User: How does this starting minibinder sit on RuvC, the crossover junction endodeoxyribonuclease from Alphaproteobacteria?

Target: MDLSAQTTIIGIDPGLQHTGWGVINSIGNRVSWIAHGVINPPTSLPLADRLAFLARELRKIIELYAPSEAAVEETFFANSAKTSLLLGHARGAALAILAGEGLVVSEYATRRVKKALVGTGSAEKDQVAFMVKRLLPNCDALKSDSADALAVALCHATERKMAQAVLRAR

Starting design: MSDEEFSRLHARVFGKMRARFRREAEELARLLRERGIPAPEPPRDPEDMTLFELAQHIARLEEALEAAQ

Predicted structure:
Amino acid sequence: MDLSAQTTIIGIDPGLQHTGWGVINSIGNRVSWIAHGVINPPTSLPLADRLAFLARELRKIIELYAPSEAAVEETFFANSAKTSLLLGHARGAALAILAGEGLVVSEYATRRVKKALVGTGSAEKDQVAFMVKRLLPNCDALKSDSADALAVALCHATERKMAQAVLRAR
Amino acid sequence: MSDEEFSRLHARVFGKMRARFRREAEELARLLRERGIPAPEPPRDPEDMTLFELAQHIARLEEALEAAQ
């Protein structure tokens, strides 16, 4: 509403092998798909070069679609230090680039994303992907990694609308 | 925000989309009846169904229509 200007949101599902991304528009009560994809840093590269690859690709996406807000999924593995560290590297690189490009960055727990899209924090991944497709019907060639990224972007759009509704209900 | 407050607010925010999904489900059910194809019953009163439940119901109606072709 006083979002008379549209808001372009990028969602990120970080990973060193596969970083999903999705871009949507949010205007009033509507959302629409713009683009999505997966960044795949080559596994033959050392860690630093893989992170640089991720950063360069993410910067290109930001320049192309000009999002003003970013939503990043919080991913947590308490019992695998090695896996958690590698995920943390990719996530940290993504956050640094998003914030460095001037985007307002929000982070969302997996349970929150599931609750926003499916209505329960214990939803299955296929239920989340199903809802992404129903909420973004013009989205073609949807892949698992980019579906998760679009889901976090949709969660952010939902949270924005809900925050506005709370303010109006004072 | 409590889970109950979240759910009520979510339903309100998506009210127009839920109404659109209900209309889509109604049209699909009408199409099935016109063709003599048994239409799956909704699991609950459509006015009480969540957006996800409505989407699932629409998918079942679409499957019934596709299967009869």

Model: All structures and outcomes here are computed predictions, not experimental measurements. Two binder helices meet a mostly helical surface. On the first, Asp3 forms a salt bridge with target Lys115, and His10 hydrogen-bonds to the backbone of target Ala116. Phe6, Leu9 and Val13 gather around target Met162, while Phe14 meets target Thr158 and Met17 meets target Leu135.

On the second, Leu51, Phe52, Ala55 and Ala59 cover the patch around target Phe130 and Met131, and Glu62 pairs with target Arg134.

User: What does changing the binder's Phe6 to Tyr do?

Model: It brings a large predicted gain and becomes the running best. The ring still rests against target Lys115 and Met162, and its new hydroxyl hydrogen-bonds to target Glu159. Binder His10 also picks up contact with target Met162. The benefit probably comes from adding a polar bond while keeping the aromatic packing.

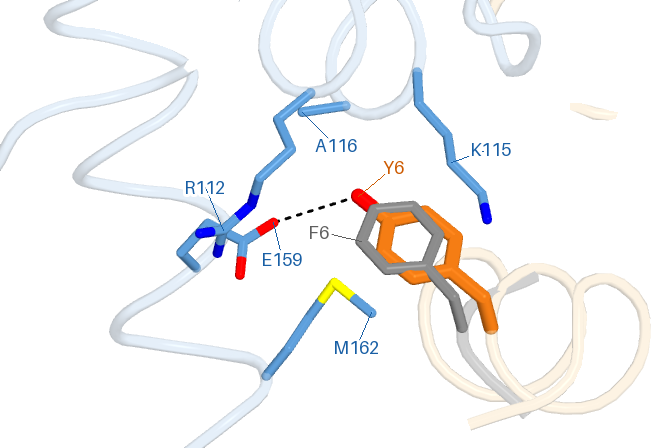
Phe6 to Tyr near target Lys115, Glu159 and Met162, with the old side chain gray, the new one orange and target residues blue. Here and below, any dashes link polar atoms that lie close in one sampled model; the description keeps to bonds found in a majority of the models.

User: What about Tyr6 to Gln with Glu62 to Asp?

Model: This design ranks far lower, with no reliable placement on the target. Gln lacks the ring, and the shorter Asp may not reach target Arg134, but their effects cannot be separated.

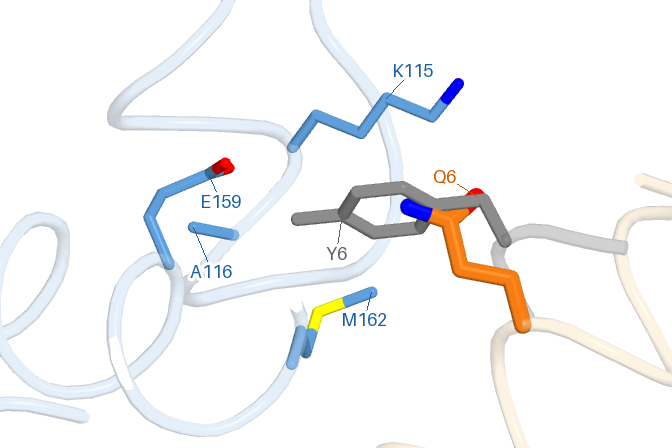
Tyr6 to Gln near target Lys115, Glu159 and Met162.

User: And Tyr6 to Phe with Ala29 to Glu?

Model: The pair scores far below the running best, and its position is uncertain. Phe cannot hydrogen-bond to target Glu159, a likely cost. Binder Ala29, in the first helix, has no steady target contact to explain any further effect.

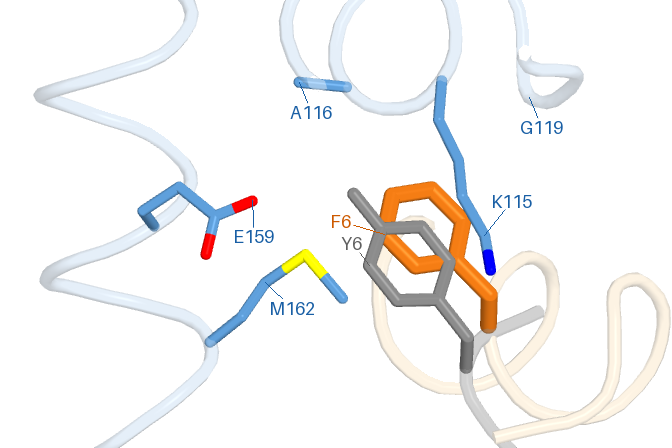
Tyr6 to Phe near target Lys115, Glu159 and Met162.

User: How does Tyr6 to Gln fare with Ala59 to Ile?

Model: It is a large predicted loss, with no dependable pose. Removing the ring may weaken packing on target Met162, while branched Ile may crowd target Phe130 where Ala fits.

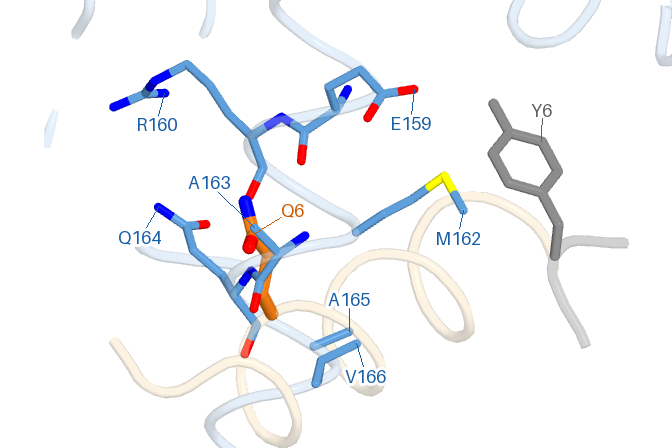
Tyr6 to Gln, laid onto the earlier pose, near target Glu159 and Met162.

User: What happens with Ala59 to Leu alone?

Model: It ranks far lower. Leu touches target Phe130 just as Ala does, so the contacts alone do not explain the drop. A small side chain may let the second helix sit closer.

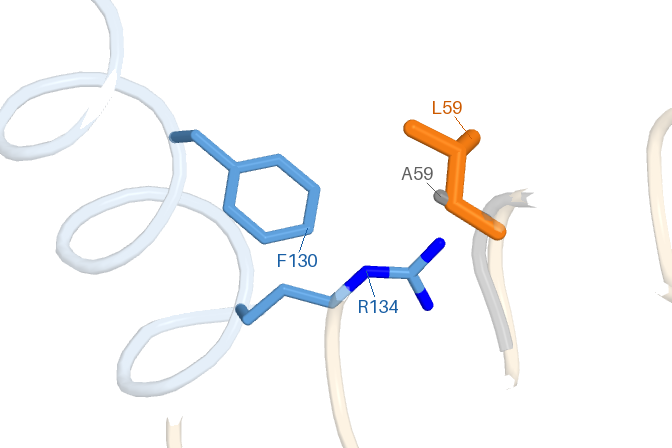
Ala59 to Leu beside target Phe130 and Arg134.

User: Suppose the substitutions are Asp3 to Leu, Tyr6 to Phe, Leu9 to Met and Arg12 to Asn?

Model: That design scores far below the running best and cannot be placed reliably. It removes the groups that bond to target Lys115 and Glu159, a plausible cause. It also alters a neighbor of target Met162 at position 9, whereas Arg12 has no steady contact to lose.

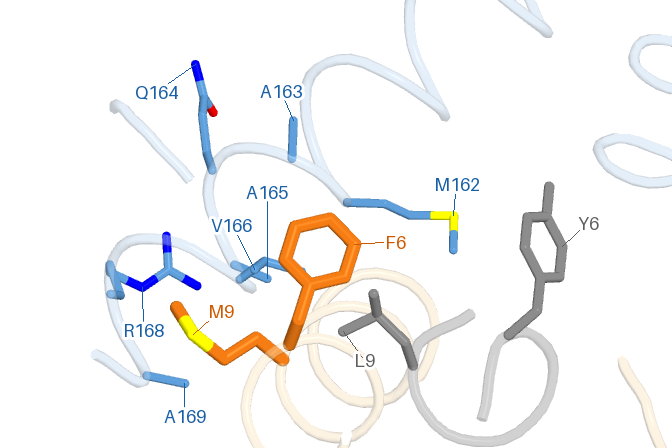
Tyr6 to Phe and Leu9 to Met, laid onto the earlier pose, near target Met162, Ala165 and Val166.

User: What about Val13 to Pro, Phe21 to Met, Gln56 to Glu and Glu62 to Leu?

Model: Together they give a large predicted loss and an uncertain pose. Pro may distort the first helix where Val meets target Lys161 and Met162, and Leu cannot keep the salt bridge to target Arg134. Phe21 only grazes that arginine, while Gln56 lies against target Phe130, where a charge may be unwelcome. No single cause is isolated.

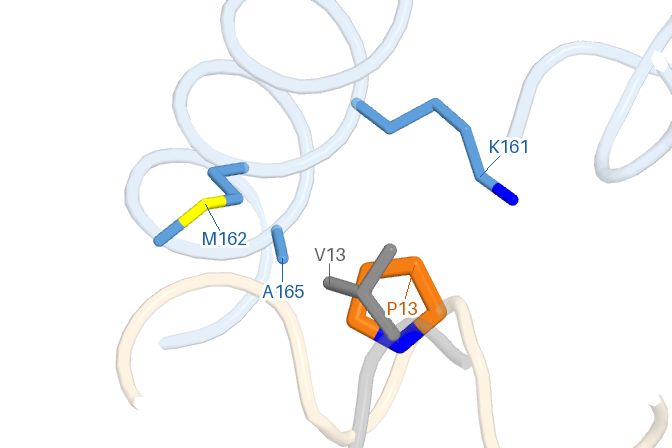
Val13 to Pro, laid onto the earlier pose, near target Lys161, Met162 and Ala165.

User: And Arg12 to Glu with Phe21 to Trp?

Model: This ranks higher, so both join Tyr6 in the running best. From the first helix, Trp21 packs against target Arg134, which Phe only brushes. A broad aromatic ring suits arginine's flat, charged group and may explain the gain. Position 12 still makes no steady contact, though its charge reversal could contribute.

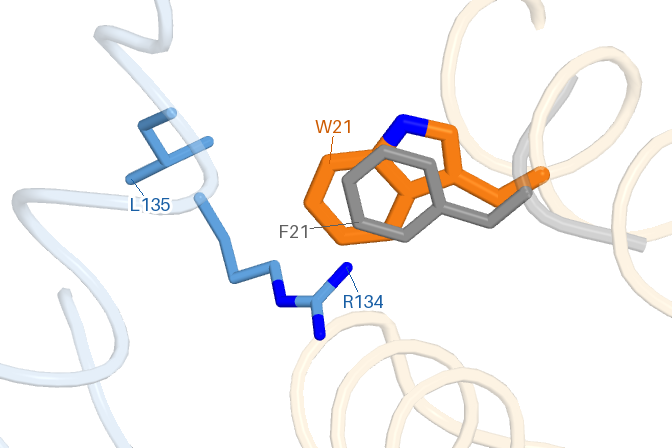
Phe21 to Trp beside target Arg134 and Leu135.

User: What comes of Asp3 to Glu with Ala55 to Lys?

Model: A large predicted loss follows, with no trustworthy placement. Ala55 sits against target Phe130 and Arg134, so Lys may bring both crowding and charge repulsion. Glu3 keeps the charge that pairs with target Lys115 but changes its reach.

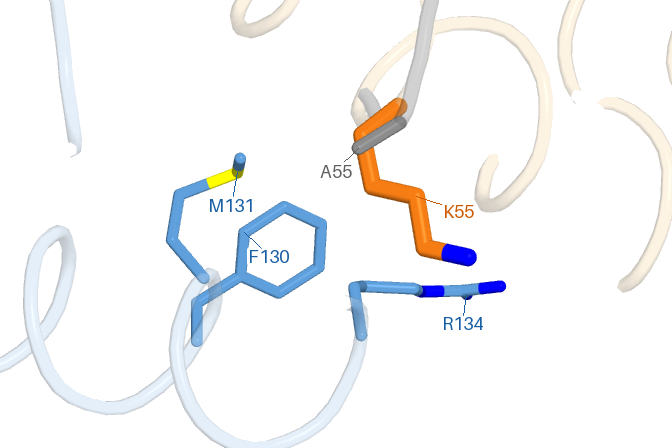
Ala55 to Lys, laid onto the earlier pose, near target Phe130, Met131 and Arg134.

User: And Ala55 to Ile?

Model: It also ranks far lower, without a clear pose. Ile is uncharged, which suggests that bulk alone is a problem beside target Phe130 and Arg134.

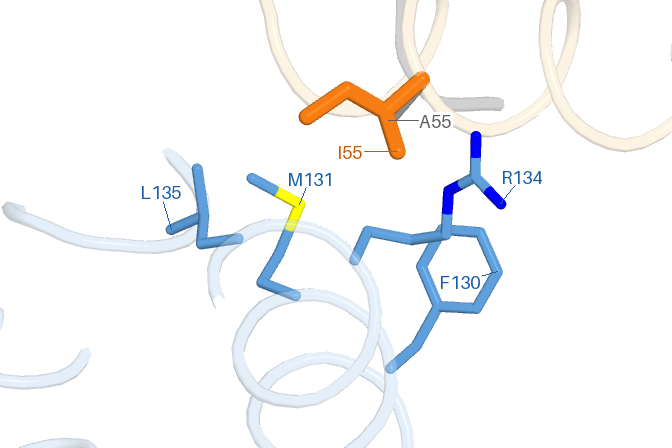
Ala55 to Ile near target Phe130, Met131 and Arg134.

User: How about Gly15 to Ala with Glu27 to Arg?

Model: The design scores far below the running best, and its placement is unresolved. Neither original residue, both in the first helix, steadily touches the target, so contacts do not explain this.

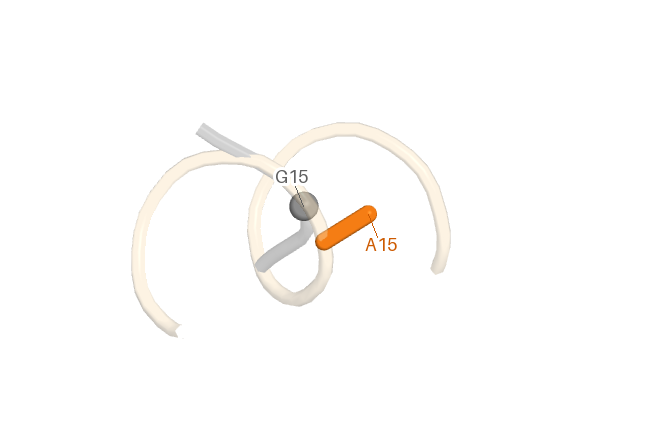
Gly15 to Ala, laid onto the earlier pose, with no target residue close enough to draw.

User: What about Gly15 to Ala, Lys16 to Pro, Met17 to Gln and Arg23 to Ala?

Model: This scores above the running best, and all four first-helix substitutions carry forward. Positions 15 and 23 still lack steady contacts, Pro16 skims target Asn29 as Lys does, and Gln17 gives up Met's packing on target Leu135. The contacts do not account for the gain, and proline usually strains a helix.

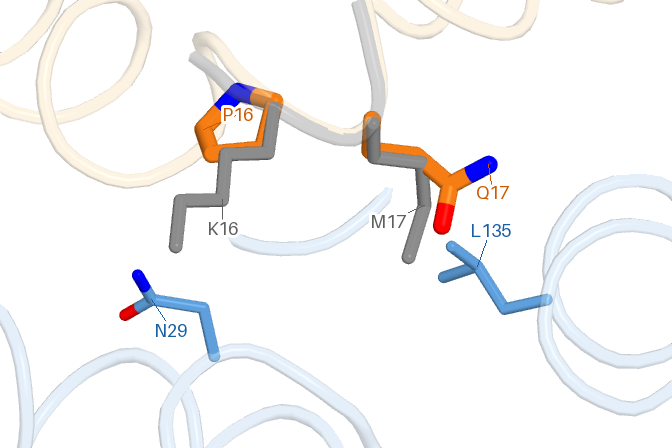
Lys16 to Pro and Met17 to Gln near target Asn29 and Leu135.

User: On that design, what does Ala55 to Lys do alone?

Model: It ranks far lower and has no reliable pose. Here Lys is enough to cause the loss, probably because it cannot fit where Ala meets target Phe130 and Arg134.

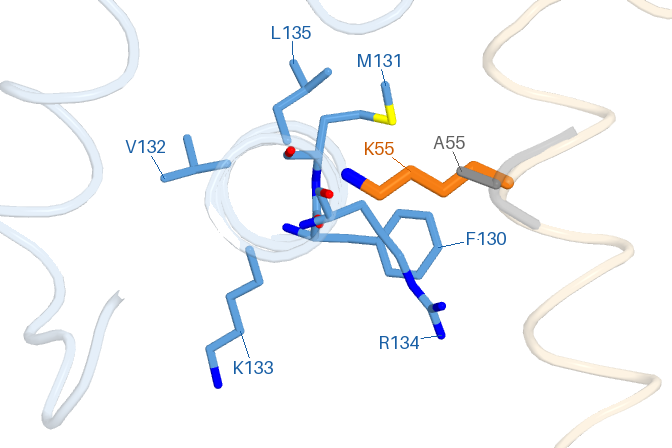
Ala55 to Lys, laid onto the earlier pose, near target Phe130, Lys133 and Arg134.

User: And Ala55 to Glu?

Model: The predicted loss is again large. Glu keeps contact with target Arg134, but both it and binder Ala59 lose target Phe130. Binder Gln17 gains a hydrogen bond to the backbone of target Asn29, which evidently does not compensate. With positive, negative and nonpolar replacements all ranking lower, size is the likely constraint.

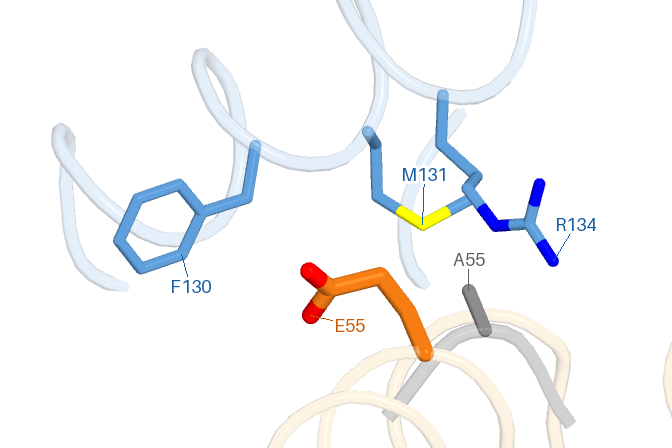
Ala55 to Glu beside target Phe130, Met131 and Arg134.

User: What about Met1 to Arg, Tyr6 to Arg, Phe52 to Val and Ile58 to Tyr?

Model: They score far below the running best, leaving the pose uncertain. Two interface rings disappear: Tyr6, and Phe52, which nestles among target Val118, Gln127, Phe130 and Met131. These are plausible causes, though neither is isolated. Met1, in a loop, has no steady contact, and Ile58, in the second helix, only brushes target Arg134.

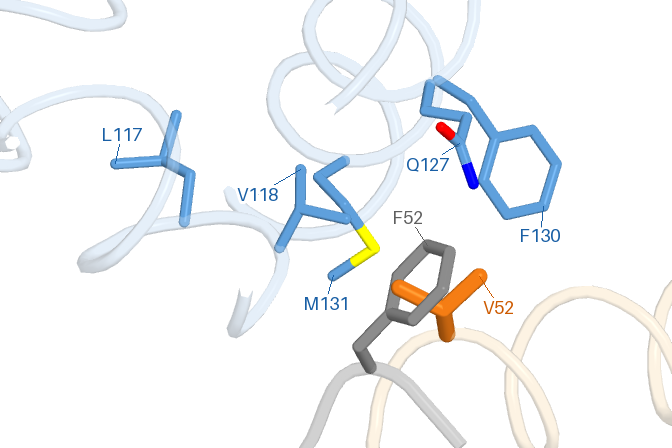
Phe52 to Val among target Val118, Gln127, Phe130 and Met131.

User: And Leu51 to Met with Gln56 to His?

Model: This design ranks far lower. Leu's packing on target Met131 gives way to glancing contact with target Met131 and Leu135, while His stays against target Phe130 as Gln does. Looser packing at position 51 may be responsible, but His could contribute.

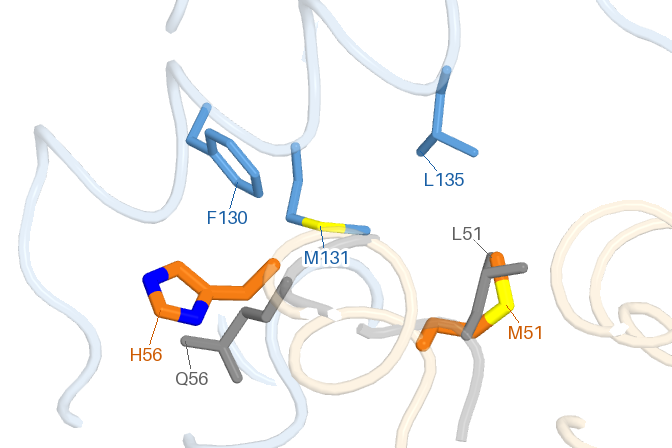
Leu51 to Met and Gln56 to His near target Phe130, Met131 and Leu135.

User: Which design is best overall?

Model: It is the one carrying Tyr6, Glu12, Ala15, Pro16, Gln17, Trp21 and Ala23. It ranks far higher than the start, and its interface is predicted with confidence.

Final design: MSDEEYSRLHAEVFAPQRARWRAEAEELARLLRERGIPAPEPPRDPEDMTLFELAQHIARLEEALEAAQ

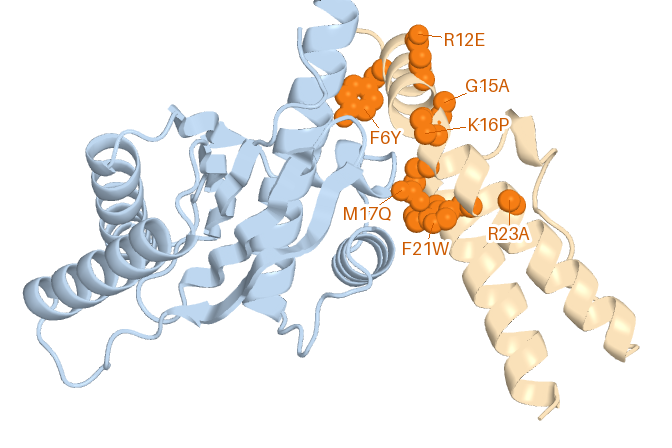
The final complex, with the target pale blue, the binder pale orange and side chains that differ from the start as orange spheres.

User: What does this target want from a binder?

Model: The predictions favor two packed patches flanked by salt bridges, from binder Asp3 to target Lys115 and from binder Glu62 to target Arg134. Around target Met162, they favor nonpolar Leu9 and Val13, His10 bonding to the target backbone and, most clearly, Tyr6, whose hydroxyl reaches target Glu159.

Around target Phe130, Met131 and Arg134, they favor Leu51, aromatic Phe52 and small Ala55 and Ala59. Trp21 ends up against target Met131, Arg134 and Leu135. Support for that ring, Leu51, Phe52 and the salt bridges comes only from contacts and combined substitutions. The predictions argue against enlarging binder positions 55 or 59, or giving up the ring or hydroxyl at position 6.